Side-chain changes in a minibinder against a YdhG-like protein

The target was a YdhG-like domain-containing protein from Bacteroidota. Its binding site spanned helices, strands and loops, and combined aromatic and methionine side chains with polar and positively charged ones.

Target sequence: MEIDQYINTLSETEQEVIRQFRKAITENDNTVSESFGKFMSNPNAISFNEQGVFKYGLTVAKNYISFHSLVIYTNPELMEELKLKLPKAKFQKGCINFKTLDEFPASVLAEHIQASSKIDFSPMINRYLKKK

Starting minibinder, 86 residues: GLEELAKELFAFLKEQAAEGKDDYTILFAFFPRAKKILDAVSKKDRKKYYNVFVKVLADFFGDDYAPIVLDIYLEKNGFDVDEFDN

The two are predicted to dock like this:
Amino acid sequence: MEIDQYINTLSETEQEVIRQFRKAITENDNTVSESFGKFMSNPNAISFNEQGVFKYGLTVAKNYISFHSLVIYTNPELMEELKLKLPKAKFQKGCINFKTLDEFPASVLAEHIQASSKIDFSPMINRYLKKK
Amino acid sequence: GLEELAKELFAFLKEQAAEGKDDYTILFAFFPRAKKILDAVSKKDRKKYYNVFVKVLADFFGDDYAPIVLDIYLEKNGFDVDEFDN
């Protein structure tokens, strides 16, 4: 299934979130390439990869949307900054679960991605290569 | 042995998924169990058990992402995962 076909299966609210979040990520981190496919158990993930290694992701579950970041998991100060700005979102170790742009505005994501793009991701790339 | 442990850990992951838990919830239920085992075994044996955890996660999720997150978890908990490299 192509990414646009997948997005068309989502609710209008989910489509708008995904559209704005894809834009916020690609405009604010020029190191990533977008892909669509399996991410862990989710067959329909939009992934943003640096040199082929997962960095950020967007998934849609039945009752929420998730923003995934390996950068947040490895940099707790970035996670804490988001918690202060996103009081209605639910936080897990490496992702943020939310339902609407009111809960997670795209402008907050854009600022976060700008900060994340300054973090040297080469340690994660090297770790992925060692798993081969 | 290690083969029996691998089967038990894989069954644990399957059971968590069957209960409807999301991937992160499953991972962070798995990681403390892995850490407990590594704490209990001798340092010279840790690589063998680590390899079981990596294989179980890779087999269950079908990619290398979950093993990478395991490495980060173990580093945050005081293990030198570079010692597990081959």

Nothing was measured in the laboratory, and all structures and effects on binding were computed predictions.

In the starting design, binder helix 2 placed D23 against target M40 and S41, Y24 against target Q92, G94 and C95, and F28 against target Y73 and K93. Binder F61, in helix 3, also lay on target M40. Along helix 4, binder Y65, I68 and I72 covered a largely hydrophobic surface that included target F39, F54, Y73, M124 and Y128. Acidic binder residues paired with target R127, K130 and K131. This design served as the first lead, and each mutant was made from the current lead and compared with it.

Binder changes Y24->A in helix 2 and F61->V in helix 3 were predicted to diminish binding greatly. The binder shifted, leaving A24 on target M79 and V61 on target Y73, away from their former partners. The aromatic rings had probably helped fix its position, although their separate roles were unresolved. The starting design remained the current lead.

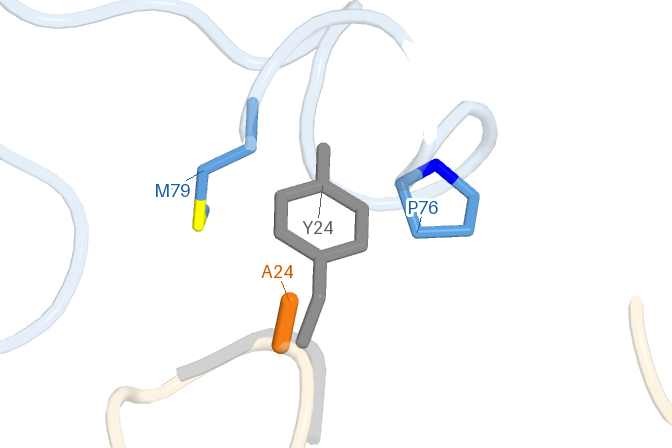
Binder Y24->A near target P76 and M79, with the old binder laid onto the new pose, the old side chain gray, the new one orange and target residues blue. The close-ups each come from a single predicted structure, whose polar contacts are dashed; a bond that most other predictions lack is treated as absent in the text.

A mutant carrying E15->R in helix 1, V54->A in helix 3 and Y65->F in helix 4 ranked about level with the current lead and was not kept. Neither binder R15 nor A54 made a lasting contact. Binder F65 still lay against target F39, M40, F54 and L70, suggesting that the ring mattered more than the hydroxyl.

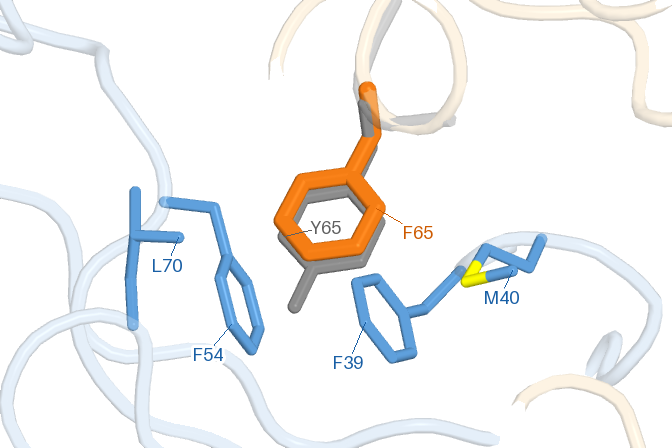
Binder Y65->F among target F39, M40, F54 and L70.

With D64->H and I72->V, both in helix 4, the binder outperformed the current lead in silico. Binder H64 retained the aspartate's contact with target Y128 and added a hydrogen bond to it, while the smaller V72 still reached target Y73, T74 and M124. Histidine may suit an aromatic neighbour better than a carboxylate, which is costly to shield from water, but neither change was tested alone. Both were carried forward.

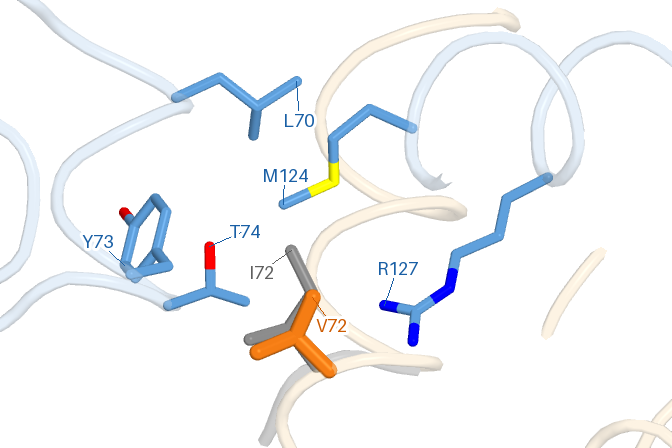
Binder I72->V beside target L70, Y73, T74, M124 and R127.

The helix 4 changes D71->Y and V72->Y made the modelled interaction weaker and were dropped. Binder Y71 stayed against target R127 but could not replace the aspartate's salt bridge to target K131. Binder Y72 met the same target residues as valine, so its extra bulk brought no new partner.

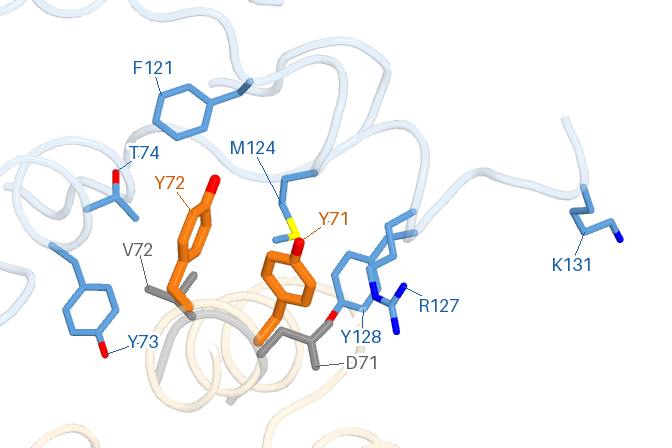
Binder V72->Y and D71->Y near target Y73, T74, M124, R127 and K131.

For D23->T in helix 2 with V72->Y and K76->Y in helix 4, the predicted effect was strongly negative. Binder T23 still hydrogen-bonded to the side chain of target S41 but no longer to its backbone. Binder Y76 lost the lysine's bond to the backbone of target Y73, and binder Y72 extended to target R127. A looser hold on the target loop and excess bulk at binder position 72 were both plausible causes. The current lead was retained.

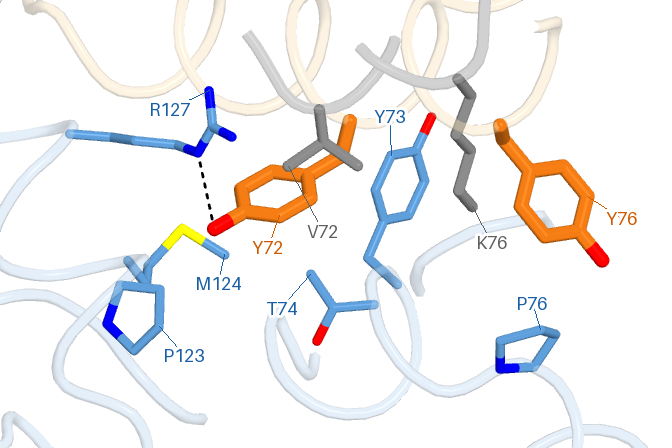
Binder V72->Y and K76->Y near target Y73, T74, M124 and R127.

Combining D71->S and K76->L in helix 4 left predicted binding essentially unchanged, and the mutant was set aside. Binder S71 gave up the salt bridge to target K131 and hydrogen-bonded to target R127, while binder L76 only grazed target Y73. The original polar contacts therefore seemed dispensable, although new backbone-mediated bonds to target K38 and M40 may have compensated.

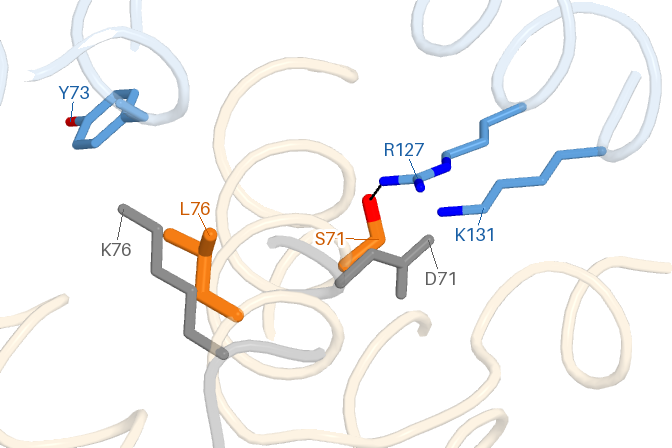
Binder D71->S and K76->L with target Y73, R127 and K131.

The mutant with F61->P in helix 3 and E75->G in helix 4 ranked far lower and was discarded. Binder position 61 left target M40, and position 75 lost its salt bridge to target R127. The whole binder moved, taking its D23 away from target M40 and the backbone of target S41. Proline and glycine both tend to destabilize helices, which may have contributed to the rearrangement.

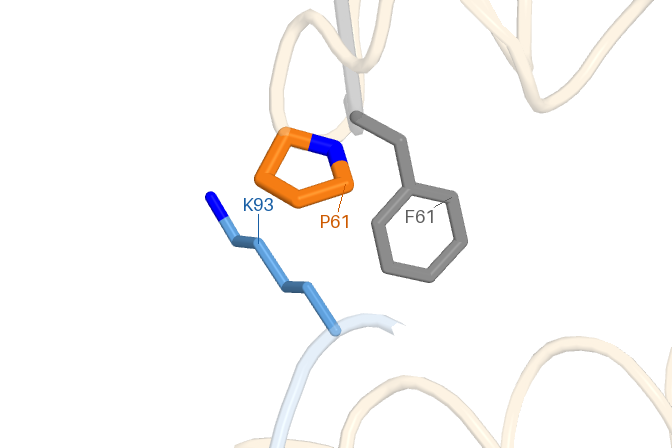
Binder F61->P near target K93, with the old binder laid onto the new pose.

When F61->V in helix 3 was paired with I68->F in helix 4, the mutant underperformed by a wide margin in silico. Binder V61 still touched target M40, and binder F68 kept target L70, R127 and Y128 as partners. Farther away, however, binder Y24 lost its hydrogen bonds to target H68 and G94. Either the beta-branched valine or the bulky phenylalanine may have altered how the helices sat. Neither was adopted.

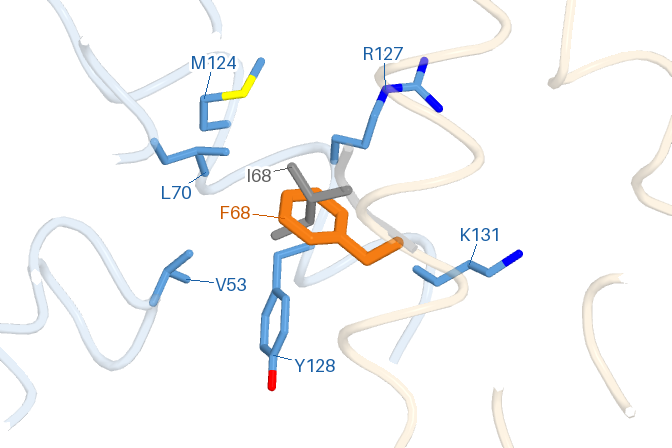
Binder I68->F among target V53, L70, M124, R127 and Y128.

Changes Y24->L in helix 2 and V72->M in helix 4 made the modelled interaction much weaker, and the current lead stood. Binder Y24 had fitted against target H68, Q92, G94 and C95, hydrogen-bonding to the histidine and to the glycine backbone. Leucine reached only target C95. Since binder M72 preserved the valine's contacts, loss of the tyrosine was the likelier cause.

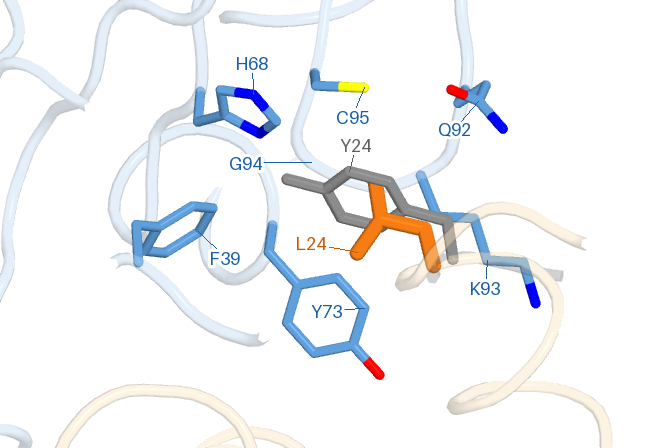
Binder Y24->L near target H68, Q92, G94 and C95.

Together, F61->L in helix 3, I68->L in helix 4 and F84->Y in the C-terminal loop were predicted to boost binding. Binder L61 stayed on target M40, and binder L68 exchanged target L70 for M124 while keeping target R127 and Y128. Binder position 84 had no stable contact before or after. Binder H64 lost its hydrogen bond to target Y128 but gained contact with target V53 and a bond to the backbone of target F54. Leucine favors helices and may have fitted these hydrophobic surfaces more easily, though no single change could be credited. This mutant became the current lead.

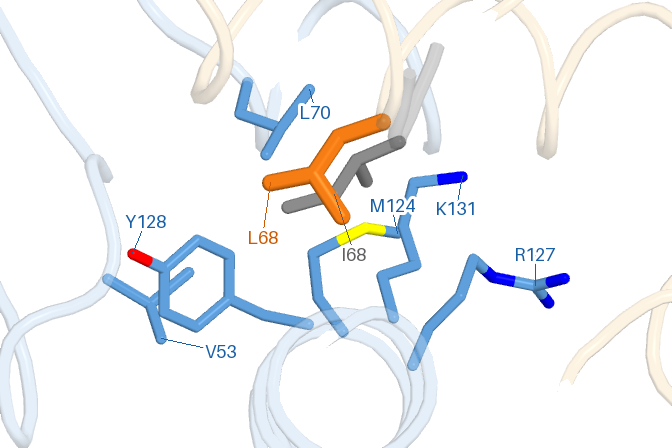
Binder I68->L among target V53, L70, M124, R127 and Y128.

A mutant bearing A6->G and K14->E in helix 1 and E83->L in the C-terminal loop ranked lower and was not retained. None of these positions engaged the target consistently in either design, so contacts did not explain the result. Glycine may have made helix 1 less stable.

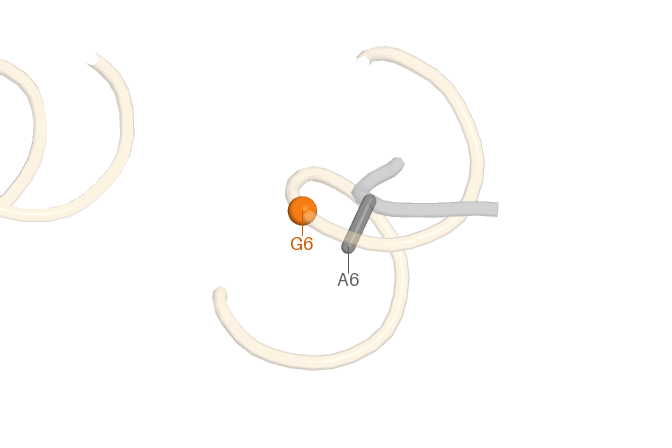
Binder A6->G, with no target residue close enough to be drawn.

The loop changes D63->P and D85->A had a negative predicted effect and were left behind. Binder P63 brushed target Y128, and binder A85 rested on target K130 as the aspartate had. Next to the proline, binder H64 lost its contact with target V53 and its bond to target F54. Proline may have constrained the start of helix 4, but the cause remained uncertain.

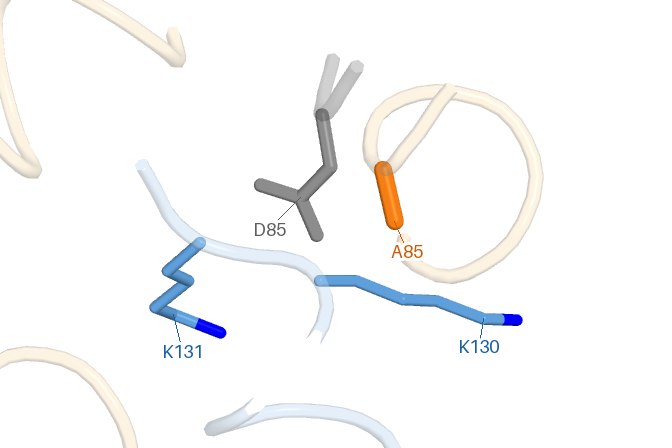
Binder D85->A beside target K130 and K131.

With E3->K and A6->G in helix 1 and V54->R in helix 3, the binder underperformed severely in silico. The helix 1 positions remained outside the interface. Binder V54 had lightly touched target K131, and arginine put a positive charge close to that lysine. Repulsion was a reasonable explanation, possibly compounded by the helical glycine. The current lead was unchanged.

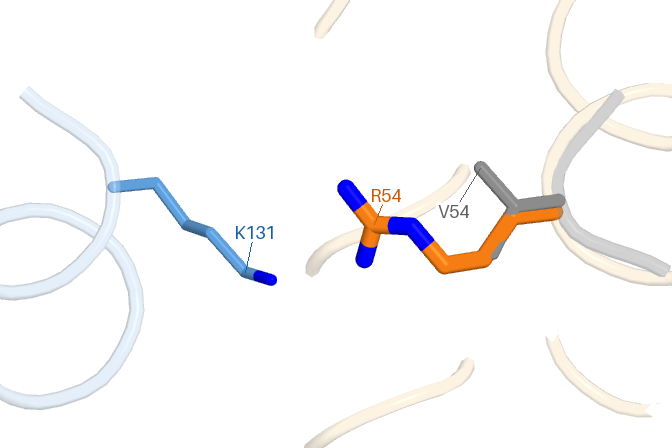
Binder V54->R near target K131, with the old binder laid onto the new pose.

Introducing Y24->E in helix 2 and H64->D in helix 4 was predicted to diminish binding sharply. Binder E24 bonded to the backbone of target K93 and G94 but lost the ring's contacts with target M40 and H68. Binder D64 formed a salt bridge with target K132 but left target V53 and F54. The new polar contacts apparently could not replace the fit of the rings, and neither change was kept.

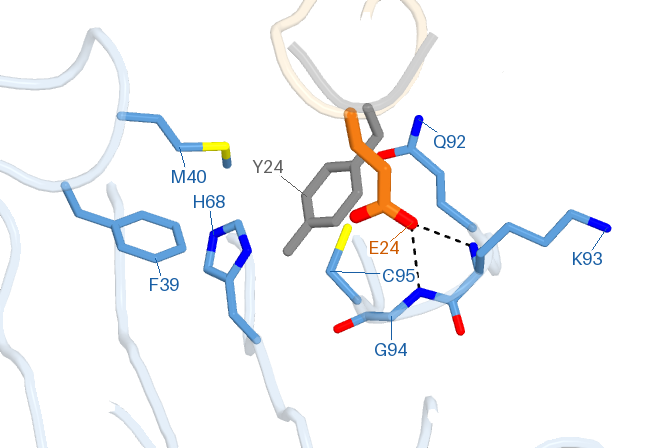
Binder Y24->E near target M40, H68, Q92, K93, G94 and C95.

The combination of P67->Y in helix 4 with V81->D and D82->V in the C-terminal loop ranked much lower and was rejected. Binder Y67 lay more fully against target K131 than proline had, but binder V72 lost contact with target M124. The binder loop also gave up a slight contact with target R127 and the salt bridge to target K130. A large ring at position 67 may have disturbed the seating of helix 4.

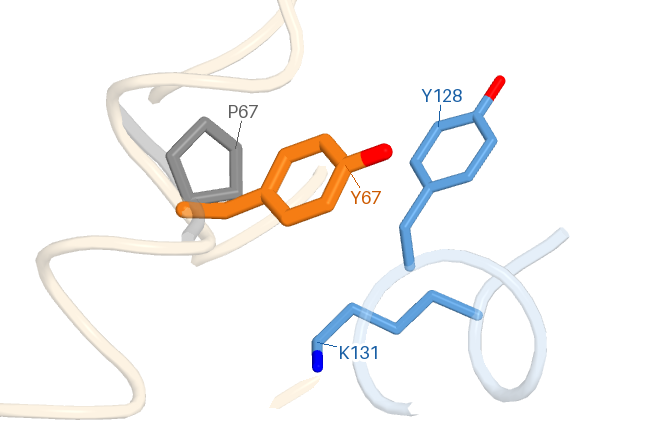
Binder P67->Y beside target Y128 and K131.

For E75->L and K76->R in helix 4 with D82->Y in the C-terminal loop, the predicted effect was about neutral. Binder L75 had no persistent partner, binder R76 preserved the bond to the backbone of target Y73, and binder Y82 traded the salt bridge to target K130 for contact with target R127. Binder H64 also lost its bond to the backbone of target F54. Neither that bond nor the salt bridge therefore appeared essential. The current lead stayed in place.

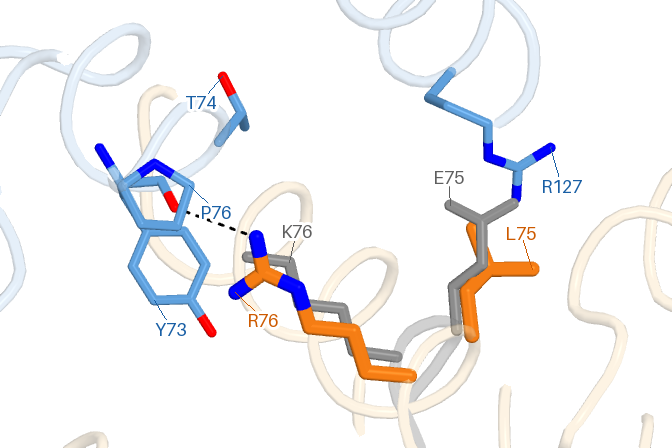
Binder K76->R and E75->L near target Y73, T74, P76 and R127.

After F28->W in helix 2 was combined with P67->W and L68->I in helix 4, the modelled interaction became far weaker. Binder W28 kept target Y73 and K93 as partners. Binder W67 lay on target Y128 and K131, while binder I68 withdrew from target M124, R127 and Y128 to L70. Isoleucine had reached target R127 and Y128 in an earlier lead, so the adjacent tryptophan may have displaced it. These changes were not carried forward.

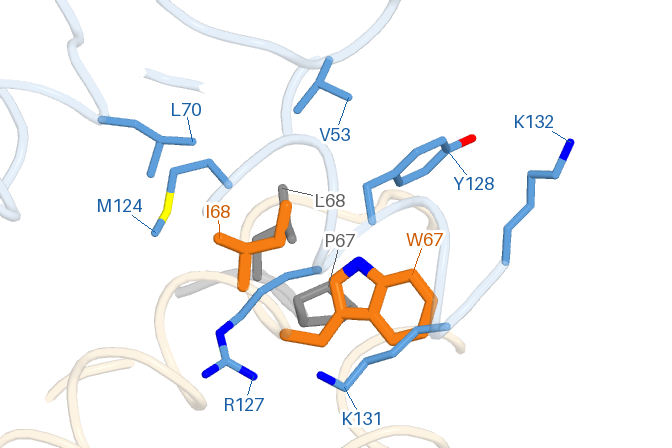
Binder L68->I and P67->W near target L70, M124, R127, Y128 and K131.

A mutant with D23->W and F28->Y in helix 2 and Y50->D in helix 3 ranked far lower and did not replace the current lead. It could not be placed reliably on the target, so its contacts were unknown. The changes removed side chains that had hydrogen-bonded to target S41 and K131, and altered the ring against target Y73 and K93. Tryptophan may have been too large for the aspartate's place beside the target loop.

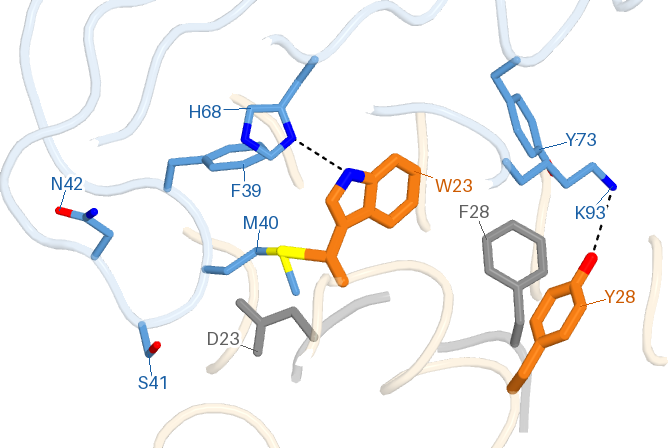
Binder D23->W and F28->Y near target M40, S41, Y73 and K93.

The best design overall carried F61->L, D64->H, I68->L, I72->V and F84->Y. It ranked far higher than the starting design, and its interface was predicted with confidence.

Final sequence: GLEELAKELFAFLKEQAAEGKDDYTILFAFFPRAKKILDAVSKKDRKKYYNVFVKVLADFLGDHYAPLVLDVYLEKNGFDVDEYDN

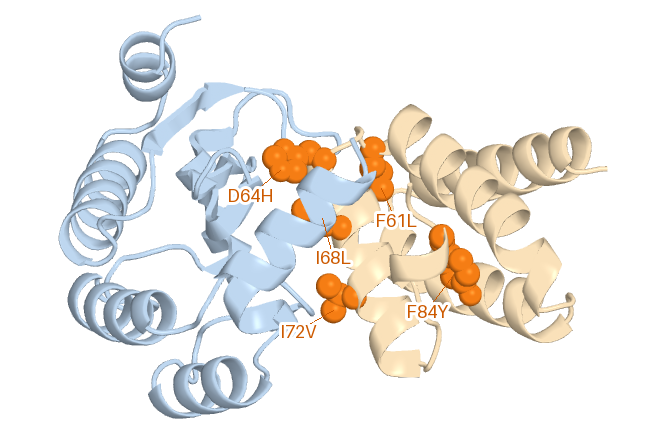
The final complex, with the target pale blue, the binder pale orange and the side chains that differ from the start as orange spheres.

Because changes always came in groups, the preferences at single positions remained inferences. On binder helix 2, the predictions favored tyrosine at 24, offering both a ring and hydrogen bonds to the site around target H68 and G94. Every mutant that replaced it ranked far lower. They also favored aspartate at 23 to hydrogen-bond with target S41, and retention of phenylalanine at 28 against target Y73 and K93. On helices 3 and 4, they favored leucine at 61 against target M40, histidine at 64 against target V53, F54 and Y128, and tyrosine or phenylalanine at 65 against target F39, M40 and F54. Modest aliphatic side chains completed the interface, with binder L68 and V72 covering the surface formed by target Y73, M124 and Y128.

The predictions were more tolerant at binder positions 71, 75, 76 and 82, where some replacements of charged residues came with little net effect. They disfavored mutants with valine or proline at 61, large rings at 23, 67, 68 or 72, arginine at 54 beside target K131, or glycine introduced into a helix.